Q: The target is a pyridoxamine 5'-phosphate oxidase N-terminal domain-containing protein from Chloroflexota, and the binder is a nanobody.

Target sequence: MKFQEIGNPTYIALETFRKSGEGVVTPVWVTAENGKLYVWTLANSGKAKRIRNNGRVRIAISDARGNPKSEWVEARARVLSDPAEDQKQRERLAKKYGWQFHLFNLMGRFSRNQADHVVLEITEA

Starting design: QVQLQESGGGLVQAGGSLRLSCAASGSIDSSTVTGWYRQAPGKQRELLASILRSGRANYADSVKDRFTISRDNAKNTVYLQINSLKPEDTAVYYCNSAKIYGEVIPPAYWGQGTQVTVSS

A model of the two together, with the target as the first chain:
């Protein structure tokens, strides 16, 4: 399965890798723009930390629990920490996910750590 | 797994109050958040308030002075008290429950809701 065949699905399973080589799979929301995929995640998340160390990732179309619905695709990811990129991703997420995104933000008020988010840019390997 | 039923709507004069109920028929765990929403004709559905099983609540700025969300865990019911009602509050009101799966929320099925009509 080619990277471009992922398209703009509701969820992807994102596999990121520890220094040991062990993969960690998490479900994520995703937006597509200009042949690239964008994921919004906490700046201090394990996936952001792992991608800063190793930009190799694998992705698959998935359900909300992270169960794959497609073959896995090799890809590259990098962390974008620019506030302008964060604002663009928030706008894309609001348009794509509507009430789910707004509930997610309101649920963030329950969090003890309201840490900033970063954007993961995912491209063809 | 959780089935939700909204009730308590009706016709009310401006300045009046209503208590909306959201009764659940399934189990609710600590990771579940229940939200109250409304949708006026021709408008997008808007989130008004949310509450955790613990009772911790949050409000949209537009309603924080007039609306109160609460829960009765023994009755498995979430309430929305809506006070000082204005004609602009006329809408169908919905409740929904969602589980936190890391940084995603699954899609939900919306029921028919409960109509609130505020006369001037």

How does this design sit?

A: Every structure and binding effect here is a computed prediction rather than a measurement. Numbering is sequential along each chain, not by an antibody scheme.

The binder's framework and CDR2, with V33 of CDR1, lie against a largely hydrophobic helical stretch of the target, including W99, L103, L106, M107 and F110. CDR3 reaches further: its V104 nestles among target Y11, P27, V28 and W29, with I105 anchored alongside.

Q: Binder E103, in CDR3, forms a salt bridge with target K47, hydrogen-bonds to T41 and the backbone of L42, and rests against T41 and F104. Would E103→R be preferred over the starting design?

A: No, the starting design is predicted to bind better. The variant has no reliable modelled pose, so its contacts are unknown. Arginine probably brings positive charge toward target K47 and cannot accept the hydrogen bonds glutamate does.

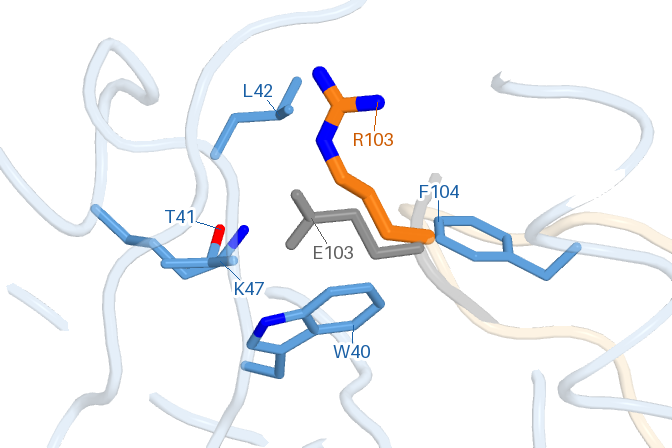
The E103→R swap near target T41, L42 and K47, with the old side chain gray, the new one orange and target residues blue. Here and below, any dashes link polar atoms that lie close in one sampled model; some don't hold up in repeat predictions, and the text doesn't count them.

Q: Binder S50, in CDR2, grazes target L103 and L106. Binder I105 contacts target W29, Q100, L103 and F104, and its backbone hydrogen-bonds to Y11 and Q100. What do S50→M, E103→Y and I105→S together do to affinity?

A: They lower it in the prediction, and no dependable pose emerges. Losing both the glutamate's charge and the isoleucine's greasy bulk could explain this, but the swaps cannot be judged separately.

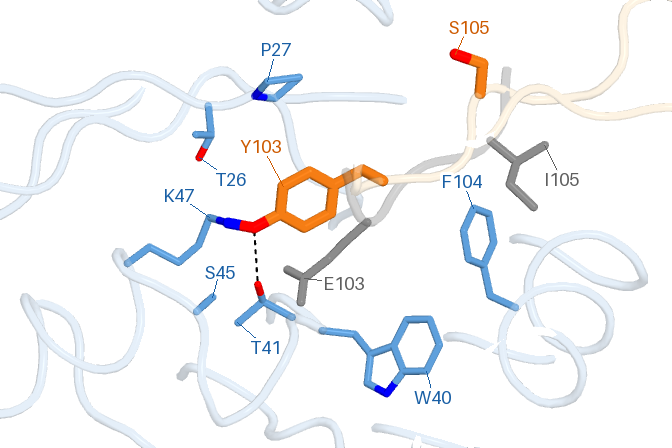
E103→Y and I105→S near target P27, T41, K47 and F104.

Q: Binder I105 sits between target W29 and the helical stretch. Can I order I105→W without worrying about losing binding?

A: No, predicted binding drops, and the placement becomes uncertain. Tryptophan is hydrophobic too, so the likely trouble is fitting a broad, rigid ring into a space that suits isoleucine.

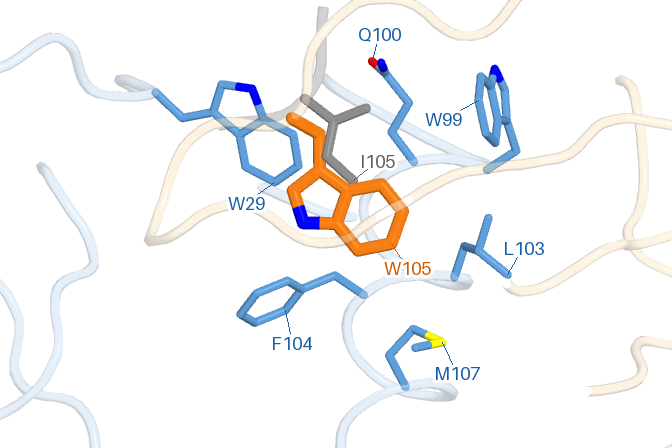
I105→W among target W29, Q100, L103 and F104.

Q: In CDR2, binder L52 has no steady target contact, while the backbone of Y59 hydrogen-bonds to target R109. Summarise the consequence of L52→H with Y59→L.

A: Reduced predicted binding, with no trustworthy pose. The contacts don't explain it, since a backbone hydrogen bond need not depend on the side chain.

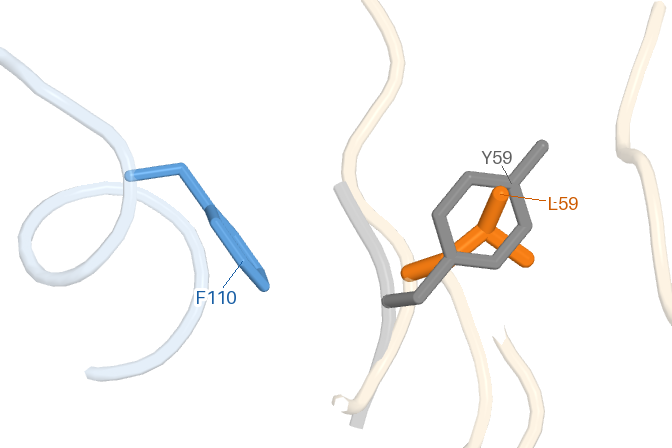
Y59→L, shown with target F110.

Q: Binder A57, in CDR2, only brushes target F110, while I105 is tucked against target W29, L103 and F104. Classify A57→G with I105→T: enhancing, neutral or detrimental?

A: Detrimental, as predicted, and again the pose is unresolved. Threonine keeps isoleucine's branching but is smaller and more polar, while glycine may loosen CDR2. Either could contribute.

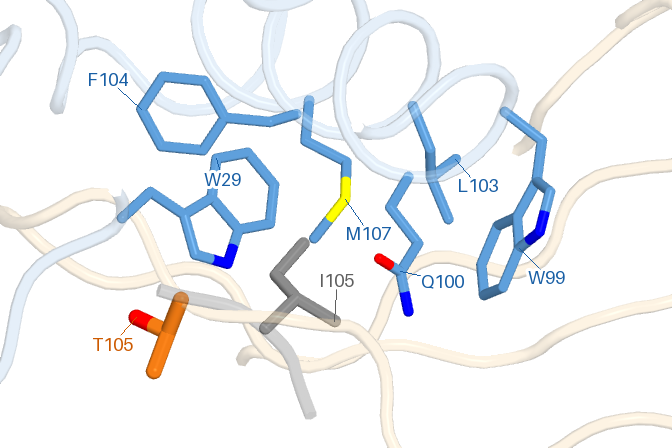
I105→T among target W29, Q100, L103 and F104.

Q: Binder S50 hardly reaches target L103 and L106, and binder P107, in CDR3, leans on target Y11. Claim: S50→I with P107→L makes a better binder. Agree or disagree?

A: Agree, it is predicted to bind far better, and it becomes the working design. Binder I50 contacts target L103, L106, M107 and F110, while binder L107 finds no steady partner. Binder V33 loses touch with target L103, and binder P106 loses its backbone hydrogen bond to Q100. Isoleucine plausibly fills a hydrophobic gap that serine left open, though this pair alone cannot assign the credit.

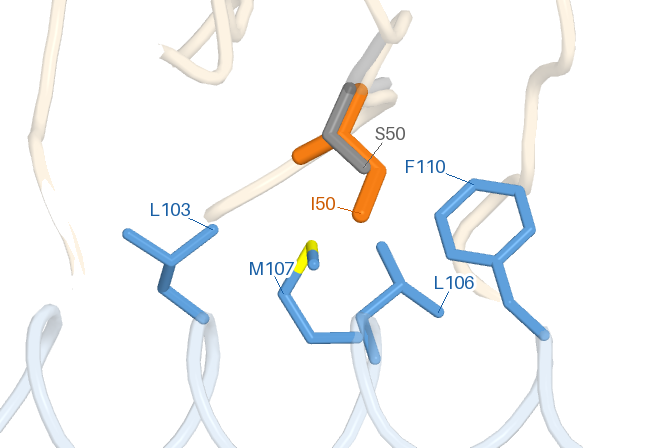
S50→I facing target L103, L106, M107 and F110.

Q: In CDR3, binder Y101 now skims target R65, P106 rests on target A64, and L107 has no steady contact. Would Y101→R, P106→A and L107→P together be preferred over the working design?

A: Yes, the variant binds better in the prediction, and all three swaps carry forward. Binder R101 lies along target A64 and R65, the A106 backbone hydrogen-bonds to target Q100, and the restored P107 meets target Y11. Binder I105 also reaches target W99. The loop may be better seated, despite R101 bringing a like charge close to R65, but no single swap can take the credit.

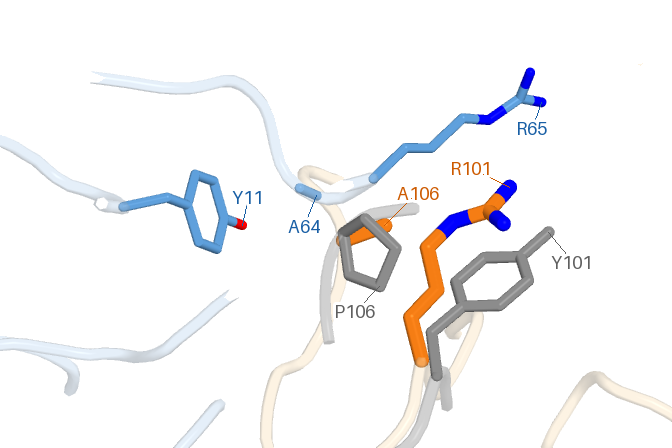
P106→A and Y101→R near target Y11, A64 and R65.

Q: Binder A108, late in CDR3, touches target W99. What does A108→S do to affinity?

A: It raises the computed affinity, giving a new working design. Serine still touches W99. Binder I100 gains target F104, and binder E103 trades contact with F104 for L42. Binder L52 loses target M107, and I105 loses W99. A small shift of the loop is possible, but these contacts don't clearly explain the gain.

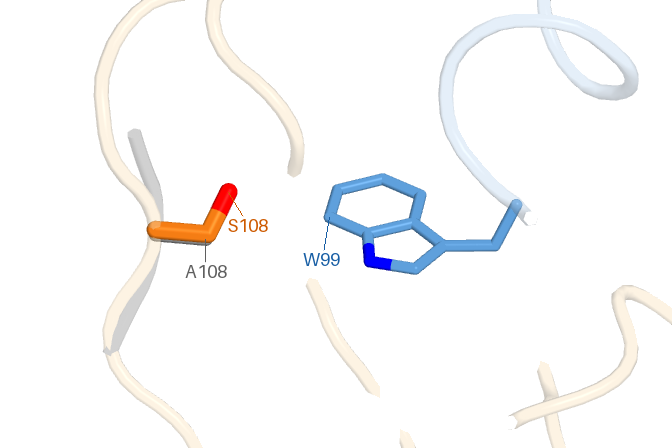
A108→S beside target W99.

Q: Binder I50 lies against target L103, L106, M107 and F110. Can I order the reversal, I50→S, without risking binding?

A: No, binding is expected to drop. Serine only grazes L103, L106 and M107, and binder L52 and R56 both lose target F110. CDR3 gains some contacts and loses another, without making up the difference. This isolated swap supports the idea that hydrophobic bulk at position 50 holds CDR2 against the helix.

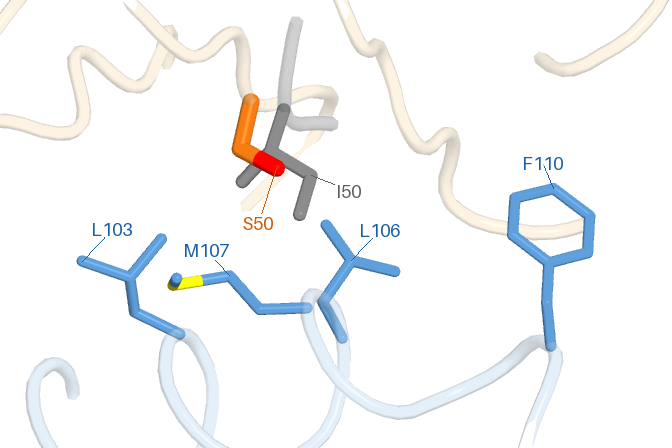
I50→S facing target L103, L106, M107 and F110.

Q: Binder E103 still pairs with target K47 and hydrogen-bonds to T41 and the L42 backbone. Summarise the consequence of E103→G.

A: Greatly reduced predicted binding. Glycine loses all those interactions and merely brushes target F104. Binder R101 also leaves target A64 and R65, and S108 leaves W99, although L52 regains M107. The glutamate seems to pin CDR3 in place, and glycine's flexibility may compound its loss.

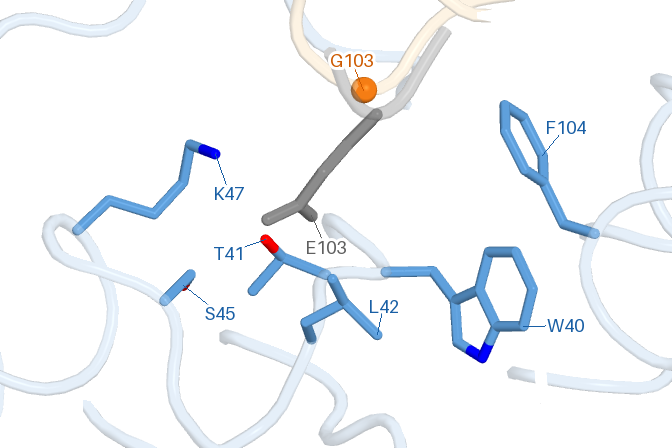
E103→G near target T41, L42, K47 and F104.

Q: Binder L52 now contacts target F110, and binder R101 runs along target A64 and R65. How would you classify L52→I with R101→T?

A: Detrimental in the prediction. Binder I52 keeps F110 and adds M107, but T101 scarcely reaches A64 and loses R65. The shorter side chain at 101 may cost more than removing the like charge saves, though the swap at 52 could also be responsible.

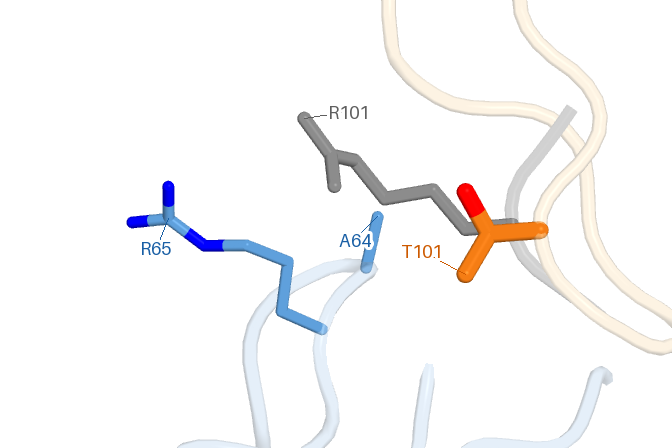
R101→T beside target A64 and R65.

Q: Binder I50 spans target L103, L106, M107 and F110, and L52 shares F110. Claim: I50→S with L52→A is a better binder. Agree or disagree?

A: Disagree; it is modelled to bind worse. Serine makes only glancing contacts, and alanine has no steady ones. Small gains at binder I105 and P107 don't compensate, probably because the hydrophobic patch is poorly covered. Since I50→S lowers predicted binding alone, the alanine's share is unclear.

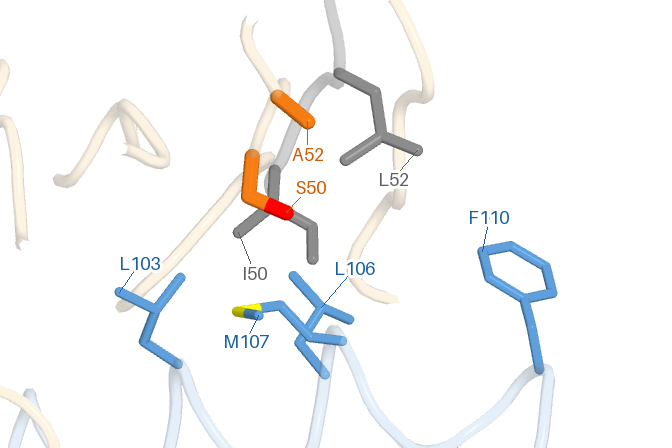
I50→S and L52→A opposite target L103, L106, M107 and F110.

Q: Binder N58 touches target L106 and F110, the Y59 backbone bonds to target R109, and S108 touches target W99. Would N58→S, Y59→M and S108→T together be preferred?

A: No; neither design is predicted to bind better, so the working design stays. Each new residue keeps its predecessor's contacts, though binder I50 loses target L103. These positions seem to tolerate some variation, which makes sense at 59, where the backbone supplies the bond.

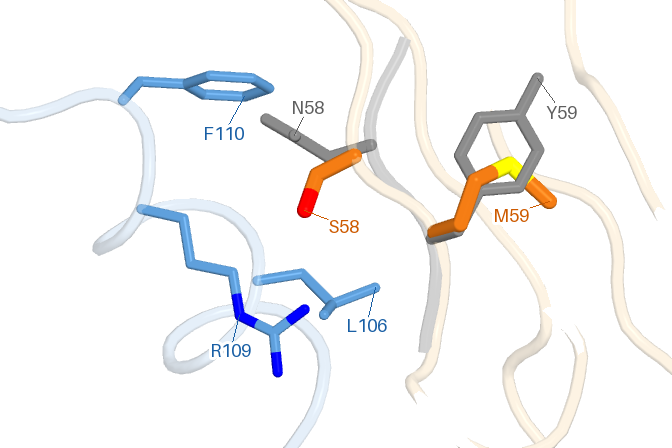
N58→S and Y59→M near target L106, R109 and F110.

Q: Binder I50 covers the helical patch, E103 engages target T41, L42 and K47, and P107 now only brushes target Y11 and A64. What do I50→S, E103→D and P107→E do to affinity?

A: They lower the predicted affinity sharply. Binder D103 keeps the salt bridge to K47 but loses the hydrogen bonds to T41 and L42, probably because aspartate is shorter. Binder S50 makes little contact, and L52, R56 and N58 all lose target F110. Binder E107 gains a salt bridge to target R65, and other contacts appear at target W99 and R109. These additions don't offset the losses, though each swap's share is unknown.

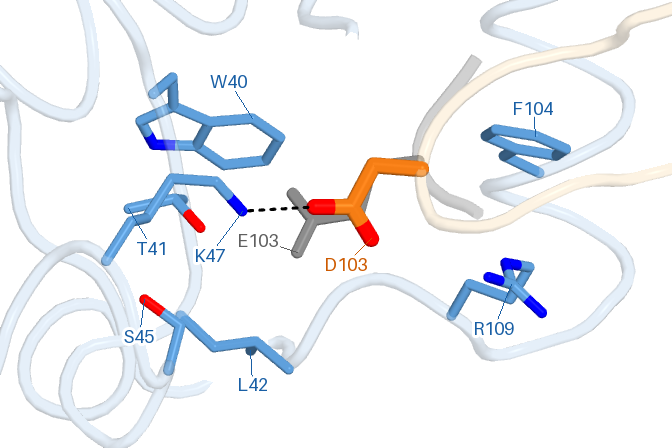
E103→D near target T41, L42, K47 and F104.

Q: Binder R56, in CDR2, lies against target F110. Can I order R56→S without losing binding?

A: Yes, predicted binding holds steady, though the swap is not carried forward. Serine still touches F110, suggesting that arginine's length and charge add little here.

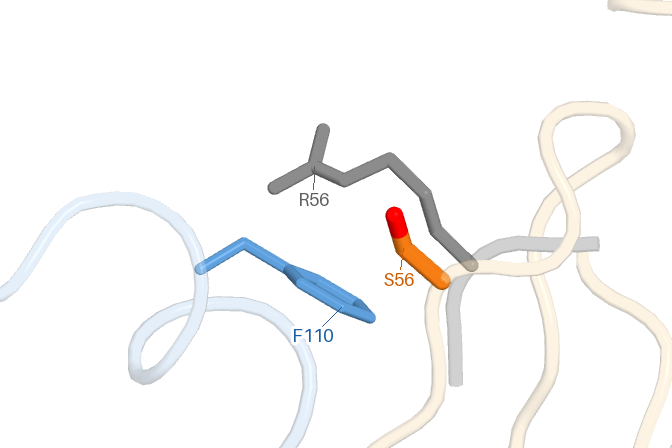
R56→S beside target F110.

Q: Binder R101 contacts target A64 and R65, with its positive charge near the latter's. Summarise the consequence of R101→W.

A: Reduced predicted binding, so R101 stays. Tryptophan keeps both contacts and removes the like charge, so the contacts don't explain the drop. A long, flexible side chain may simply fit here better than a rigid ring.

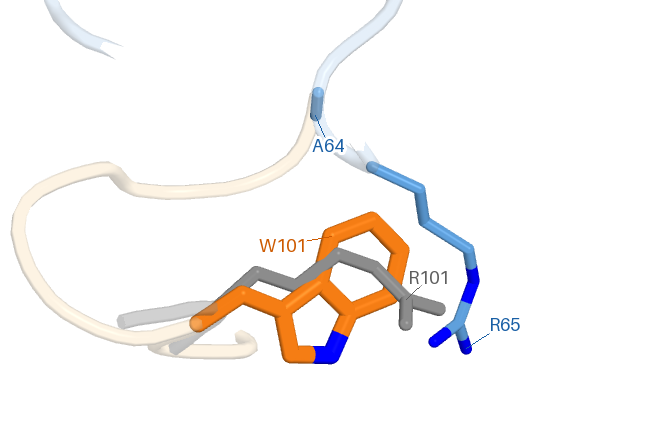
R101→W beside target A64 and R65.

Q: Which design comes out best overall?

A: The one carrying S50→I, Y101→R, P106→A and A108→S, with P107 back as it began. It is predicted to bind far better than the starting design, and its modelled interface is well defined.

Final design: QVQLQESGGGLVQAGGSLRLSCAASGSIDSSTVTGWYRQAPGKQRELLAIILRSGRANYADSVKDRFTISRDNAKNTVYLQINSLKPEDTAVYYCNSAKIRGEVIAPSYWGQGTQVTVSS

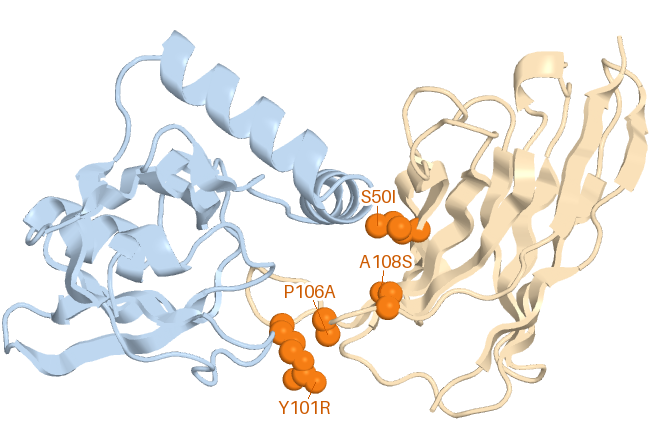
The whole final complex, with the target pale blue, the binder pale orange and side chains that differ from the start as orange spheres.

Q: What does this target want from a binder?

A: The predictions favor hydrophobic cover for target L103, L106, M107 and F110, centred on isoleucine at binder position 50 and supported by V33, L47 and L52. They also favor glutamate at binder 103, which can both pair with target K47 and hydrogen-bond to T41 and L42.

Binder I105 suits the space between target W29 and the helix, and every design replacing it fares worse. Binder V104 beside it, and Y37 and W110 against target W99, contribute contacts but are never varied. Serine is favored over alanine at binder 108, and arginine over tryptophan at 101. Position 56 accepts serine, while 58 and 59 appear to have some freedom.

The predictions argue against shrinking binder 50 to serine, removing or reversing the charge at 103, putting a bulky ring at 105, and trading the hydrophobic patch and hydrogen bonds for an extra salt bridge.